Interviewer: The target is the mercuric transport protein periplasmic component from Pseudomonadota: MKIKWAAMVLLFFGSVTSYAAEADQTVVFDVQKMTCATCPIAVRTAIRRVDGVKSVRVSFEDKSAVVTFDPSTTSTAVIAKASTDVGFPATARVSE

The starting nanobody, numbered sequentially, is: EVQLVESGGGLVQAGGSLRLSCVASGITIDDMFLAWYRQPPGNERDWVATIVGGLPLYADSVKGRFTVSRDNAKNTLYLQMNSLEPEDTATYYCWDILRDIWGQGTLVTVSS

This is the structural model for those sequences.
């Protein structure tokens, strides 16, 4: 893009700092009961369906889900409930 | 076309048993991630049980009383409900997690 540089300028000069009320957040969830190799598919699908979720990475080995979301649209409580409601209790890992 | 059809609901006395069936068409059950939900009269749908990759999972309220199983040859998911209580009265739905497809439901009424 001949105009990629100009697009970046537009993002920096206007009210771009308030383009979303808050920046996207990335949170790690501990996910229980993922004891089968295909269990991550159900967890990922349930979480990805939540409005405001931008990306989900589920690890069978780590029993975790890394979720990026728009905090003005959804929350860690909503995301955790989505996984819990398909049988995989999820808890947001607390940042220290 | 993917369809889920529940059956086996009915009227039963407290302490009784029923077995619900969910027959899938248009897809093979081996490719499905299936759950049972129920909607008590006048209330929201509540999760009951899920089966994923052969792993059954249950809500605390039904654990020990309900058993989920599948029969791949019949493309059918089952919910065996034992020791039924009046609080189990609801319309029971089968749900395809991956495709977000619901059956029409089967009514279970447990009389005291």
């Amino acid at each position: 893009m001949k105009i990629k540089w100009a697009a970046m300028v537009l993002l920096f000069f206007g009210s771009v700092t308030s383009y979303a009320a808050e920046a996207d957040q990335t949170v790690v969830f501990d996910v229980q009961k993922m004891t089968c190799a295909t269990c991550p598919i159900a967890v990922r699908t349930a979480i990805r369906r939540v409005d405001g979720v931008k990306s989900v990475r589920v690890s069978f080995e780590d029993k975790s889900a890394v979720v990026t979301f728009d905090p003005s649209t959804t929350s860690t409580a909503v995301i955790a409930k989505a996984s819990t409601d398909v049988g995989f209790p999820a808890t947001a890992r607390v940042s220290e | 076309e993917v369809q889920l059809v529940e059956s086996g609901g009915g009227l039963v006395q407290a302490g009784g048993s029923l077995r619900l069936s969910c027959v899938a068409s248009g897809i093979t059950i081996d490719d499905m991630f299936l759950a049972w939900y129920r909607q008590p009269p006048g209330n929201e749908r509540d999760w009951v049980a899920t089966i994923v990759g052969g792993l059954p999972l249950y809500a605390d309220s039904v654990k020990g009383r309900f058993t989920v199983s599948r029969d791949n040859a019949k493309n059918t998911l089952y919910l065996q409900m034992n020791s039924l209580e009046p609080e189990d009265t609801a319309t029971y739905y089968c749900w395809d997690i991956l495709r977000d497809i619901w059956g029409q439901g089967t009514l279970v009424t447990v009389s005291s």

Designer: All structures and outcomes here are computed predictions, and none has been measured.

Interviewer: Would the first trial, G53Y and L55I in CDR2 with L98M in CDR3, make the binder better?

Designer: Probably not; it looks worse. Neither it nor the starting design settles into a reliable pose, so contacts cannot explain why.

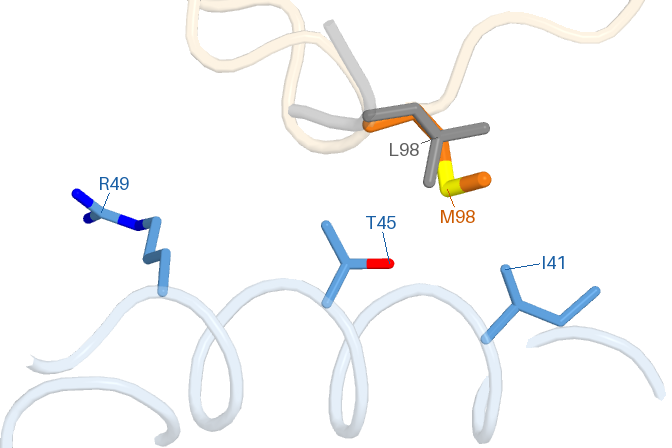
Binder mutation L98M with target I41, T45 and R49, showing the old side chain in gray, the new in orange and the target's residues in blue. Each close-up shows one of several predicted models, with close polar atoms joined by dashes; the text follows the consensus of the predictions, so the two can differ.

Interviewer: Are T50L and G53K in CDR2, with R99D in CDR3, likely to make it stickier?

Designer: No, likely less sticky. They remove a hydroxyl, add a positive charge and reverse another, but the placement is too uncertain to blame any one change.

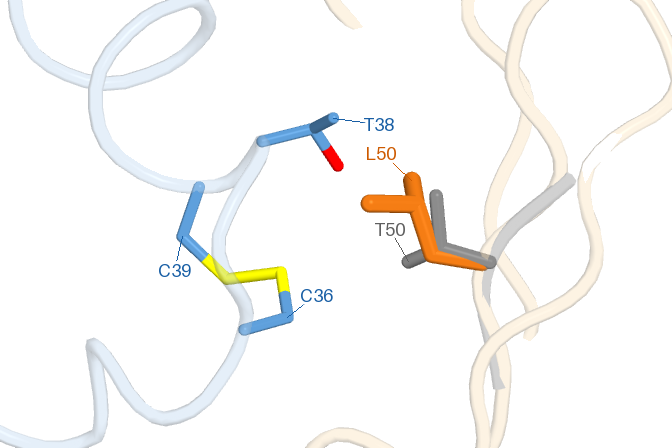
Binder T50L with target C36, T38 and C39, the old binder overlaid on the new pose.

Interviewer: What affinity change is expected from L98R alone?

Designer: A decrease. That suggests leucine suits this CDR3 position better than a long, charged side chain, though no dependable pose shows why.

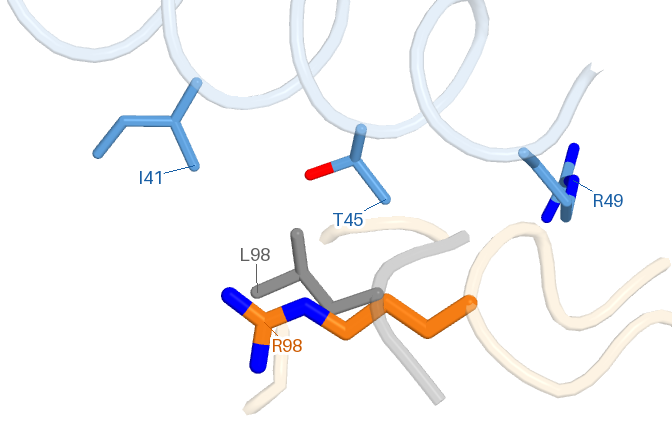
Binder L98R with target I41, T45 and R49.

Interviewer: Do V52A and L57R in CDR2, with D100G in CDR3, give a tighter or looser binder?

Designer: Looser, by prediction. Two side chains shrink and a hydrophobic one becomes charged, with the docking still unresolved.

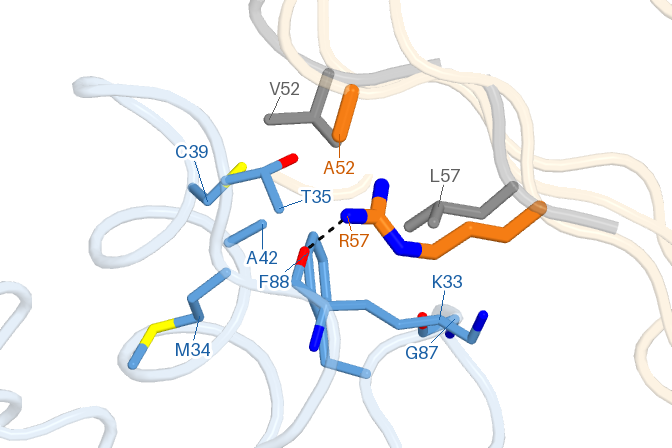
Binder L57R and V52A with target K33, M34, T35, C39, A42, G87 and F88.

Interviewer: Would F33L in CDR1, together with G53M and I97S, improve it?

Designer: Probably not; it looks worse, again with no trustworthy contacts to interpret. The starting design remains the parent sequence.

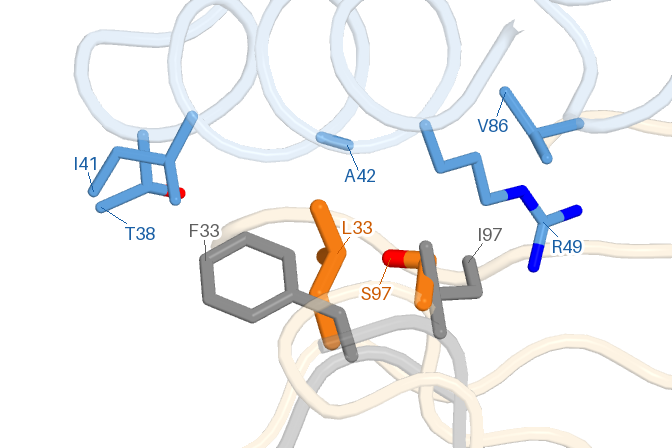
Binder I97S and F33L with target T38, I41, A42, R49 and V86.

Interviewer: Are D31N in CDR1 and I97L in CDR3 likely to make it stickier?

Designer: Yes, likely stickier, and a credible pose emerges. Binder L97 lies against the target's helical residues A42, T45 and V86, and its backbone hydrogen-bonds to target R49. Binder N31 makes no lasting contact. Leucine may fit that largely nonpolar patch better than isoleucine, but removing the aspartate's charge could also matter. Both mutations enter the parent sequence.

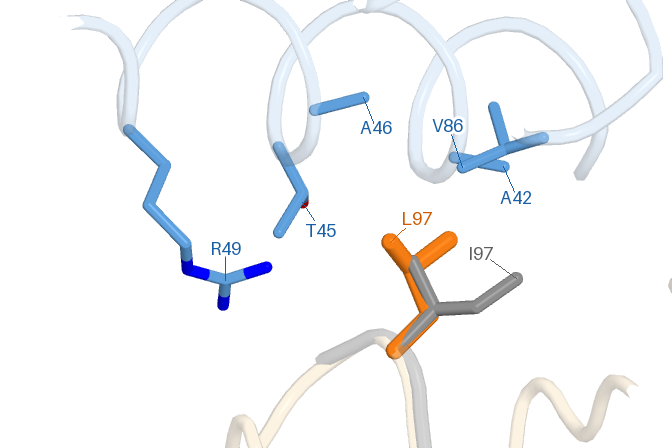
Binder I97L with target A42, T45, A46, R49 and V86.

Interviewer: What is the expected affinity change for T50K with V52L?

Designer: A large decrease. In the parent sequence, T50 hydrogen-bonds to the backbone of target V86, while binder V52 nestles against target C39, A42 and F88. The variant has no reliable pose, perhaps because longer side chains crowd this close fit.

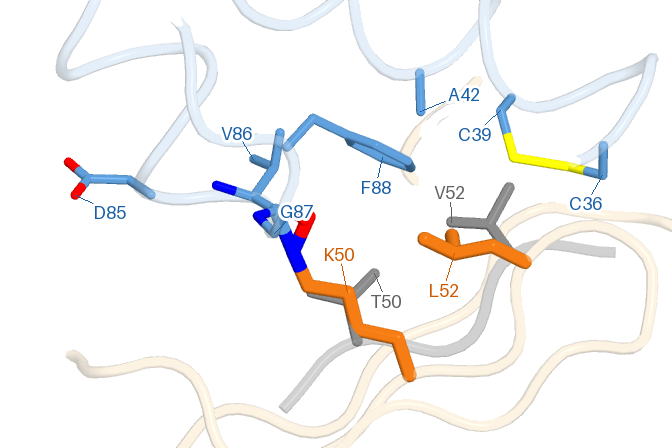
Binder V52L and T50K with target C36, C39, A42, D85, V86, G87 and F88.

Interviewer: Is L55G tighter or looser than the parent sequence?

Designer: Looser, the prediction says. Binder L55 rests on C36 in a target loop, and with glycine the pose becomes uncertain. Losing that packing, or making CDR2 more flexible, could be responsible.

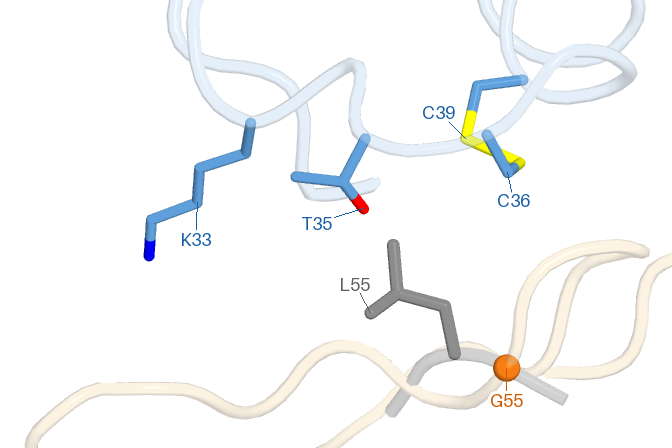
Binder L55G with target K33, T35, C36 and C39.

Interviewer: Would F33I make the binder better?

Designer: Probably, yes, and by a wide margin. The binder's phenylalanine touches target T38, I41 and A42, whereas isoleucine touches only A42. Meanwhile, binder V52 gives up target A42 and gains C36 and T38. I infer that removing the bulky ring lets CDR2 seat better. I33 is carried forward.

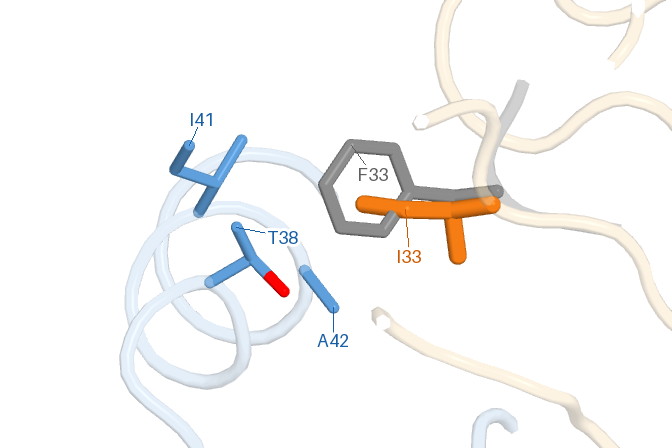
Binder F33I with target T38, I41 and A42.

Interviewer: Are L55N, P56I and L57N, all in CDR2, likely to make it stickier?

Designer: Yes, likely stickier. Binder N55 keeps leucine's contact with target C36, adds C39 and hydrogen-bonds to T35. Binder N57 gives up packing on target G87 and F88, stays against K33, and hydrogen-bonds to the backbones of K33 and G87. Position 56 has no persistent contact either way. Binder K63 also ceases to sit near the like-charged target K33. Amides plausibly suit these loops' polar groups, though credit belongs to the trio, and all three are kept.

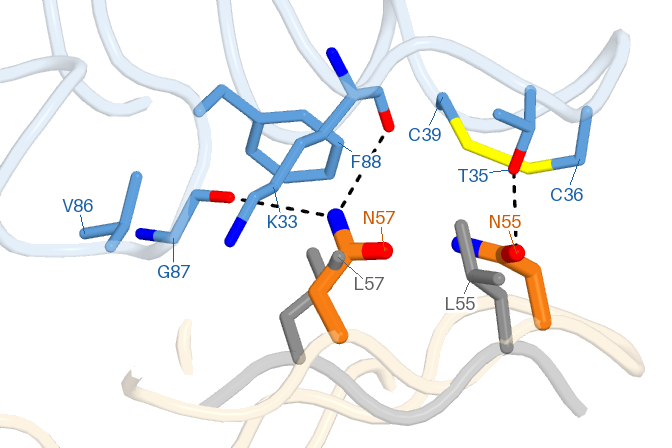
Binder L57N and L55N with target K33, T35, C36, C39, V86, G87 and F88.

Interviewer: What affinity change is expected for N57T, R99K and D100Y?

Designer: A large decrease, with no dependable pose. In the parent sequence, N57 bridges two target loops, while binder D100 lies against target R49 and binder R99 only grazes it. Threonine may be too short for that bridge, but the CDR3 mutations could contribute too.

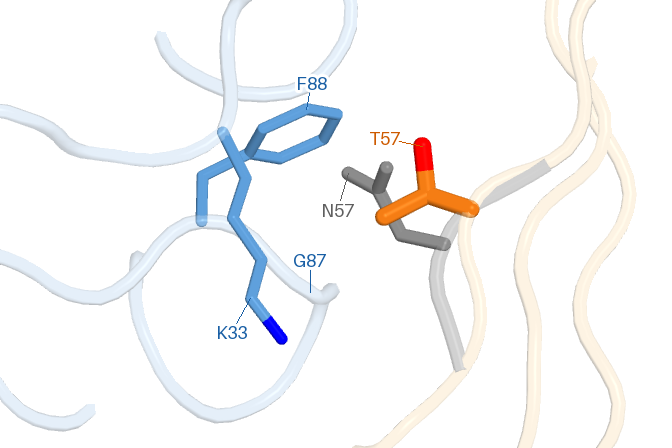
Binder N57T with target K33, G87 and F88.

Interviewer: Do I33P, T50V and G53D give a tighter or looser binder?

Designer: Much looser, as modelled, and the placement becomes unreliable. In the parent sequence, I33 now touches both target I41 and A42, and binder G53 just brushes target T38. Proline could distort CDR1, valine lacks the hydroxyl that threonine can offer target V86, and aspartate adds charge at the interface edge. This trial cannot separate those effects.

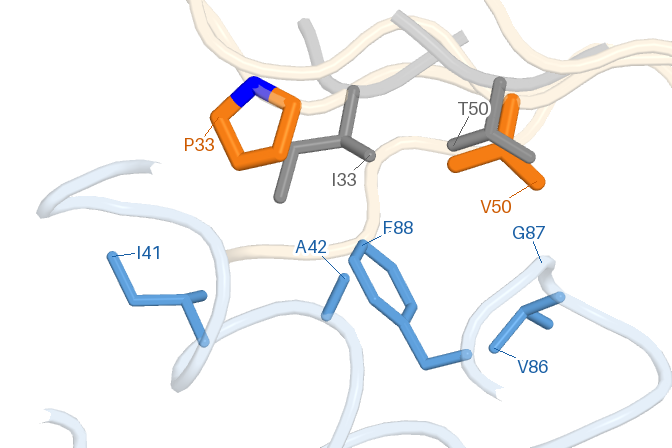
Binder T50V and I33P with target I41, A42, V86, G87 and F88.

Interviewer: Would V52E make the binder better?

Designer: Probably not; it looks far worse. The binder's valine sits among target C36, T38 and F88, and glutamate leaves no convincing pose. Burying a carboxylate there, with no positive partner, is presumably costly.

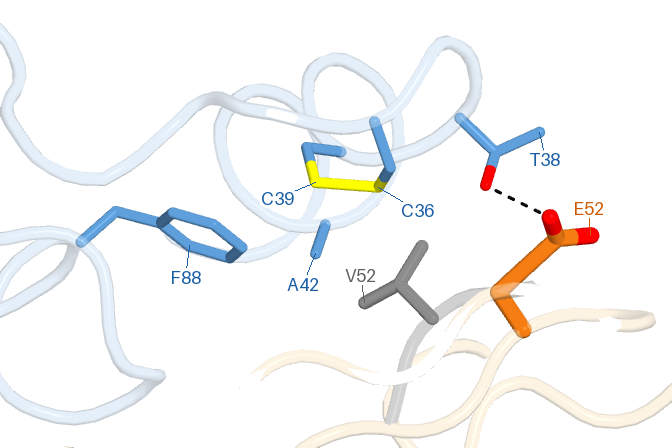
Binder V52E with target C36, T38, C39, A42 and F88.

Interviewer: Is N55V likely to make it stickier?

Designer: No, likely about unchanged, so N55 stays. Valine loses the hydrogen bond to target T35 and the contact with C39 but still touches C36. Considering glycine's earlier result, a side chain reaching C36 seems more important than that hydrogen bond.

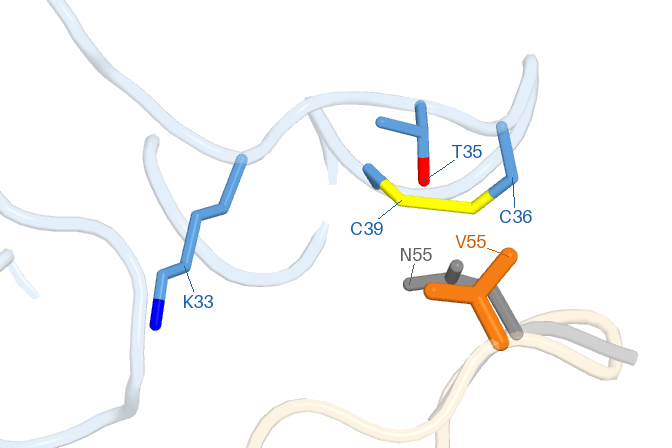
Binder N55V with target K33, T35, C36 and C39.

Interviewer: What is the expected affinity change for I33G with V52I?

Designer: A large decrease, and the pose shifts. Binder G33 loses target I41 and A42, while binder I52 keeps F88 but loses C36 and T38. Binder Y37 and T50 lose their hydrogen bonds to the backbone of target D85 and V86, and binder W47 leaves target G87. Binder W95, L97 and L98 gain contacts with target R49, T45 and T38 respectively, apparently too little to compensate. A gap at 33, extra bulk at 52, or both may unseat the binder.

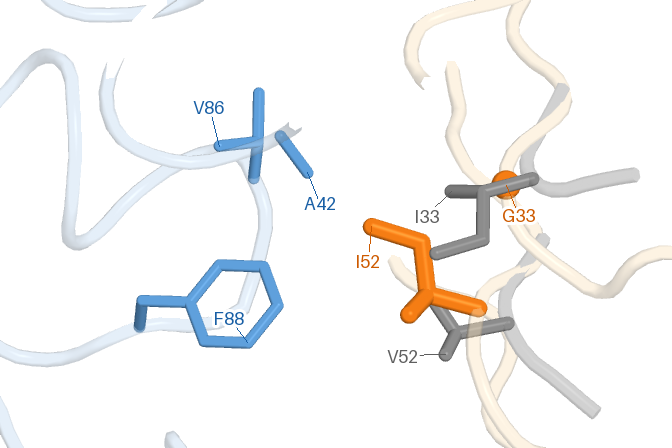
Binder V52I and I33G with target A42, V86 and F88, the old binder overlaid on the new pose.

Interviewer: With T28A, N31S and D100S, is the binder tighter or looser?

Designer: Tighter, by prediction, so all three are kept. Binder positions 28 and 31 have no stable target contact before or after, and S100 only skims target R49, which the aspartate rests against. The contacts do not explain the gain.

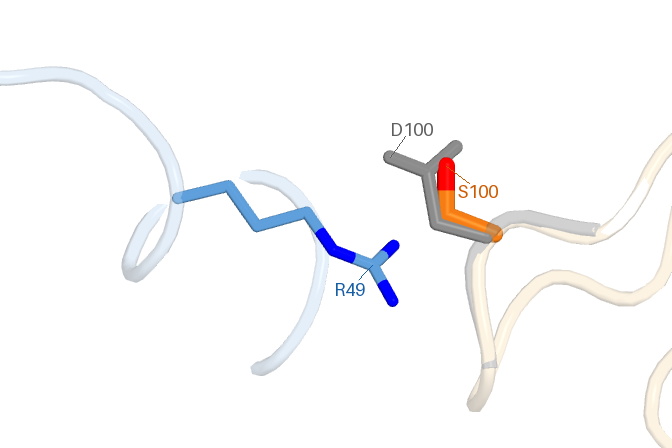
Binder D100S with target R49.

Interviewer: Which design comes out best overall?

Designer: That last variant, predicted to bind far better than the start, with a confidently modelled interface: EVQLVESGGGLVQAGGSLRLSCVASGIAIDSMILAWYRQPPGNERDWVATIVGGNINYADSVKGRFTVSRDNAKNTLYLQMNSLEPEDTATYYCWDLLRSIWGQGTLVTVSS

It carries T28A, D31S, F33I, L55N, P56I, L57N, I97L and D100S.

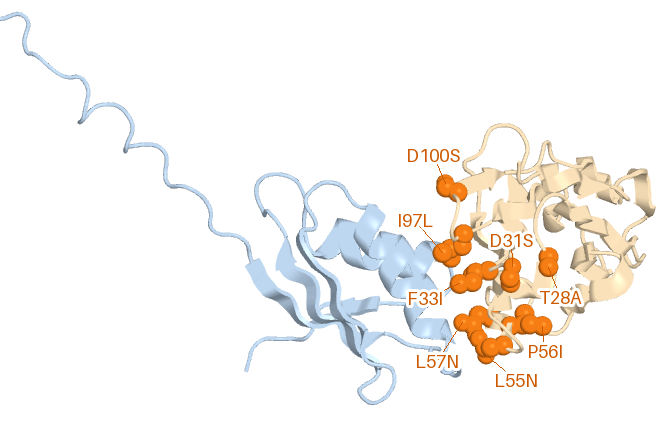
The final complex, with the target pale blue, the binder pale orange and side chains that differ from the start as orange spheres.

Interviewer: What does this target want from a binder?

Designer: The predictions favor modestly sized hydrophobic side chains against its helices: binder I33 on target I41 and A42, V52 on target C36, T38 and F88, and L97 on target A42, T45 and V86. Binder L98 also touches target T45, and both leucines hydrogen-bond through their backbones to target R49. Binder W47 and W95 add aromatic packing around target V86.

Around that, they favor neutral polar groups that meet the target's backbone: binder Y37 to target D85, T50 to target V86, and N57 to target K33 and G87, with binder Y58's backbone also bonding to target K33. Binder position 55 appears to need a side chain touching target C36, and asparagine or valine serves.

The clearest things to avoid in the binder are glutamate at 52, glycine at 55, phenylalanine's bulk at 33 and, at least in the starting design, arginine at 98. Replacing T50 or N57, enlarging V52, or putting glycine or proline at 33 also looks risky, though that evidence comes only from combined mutations.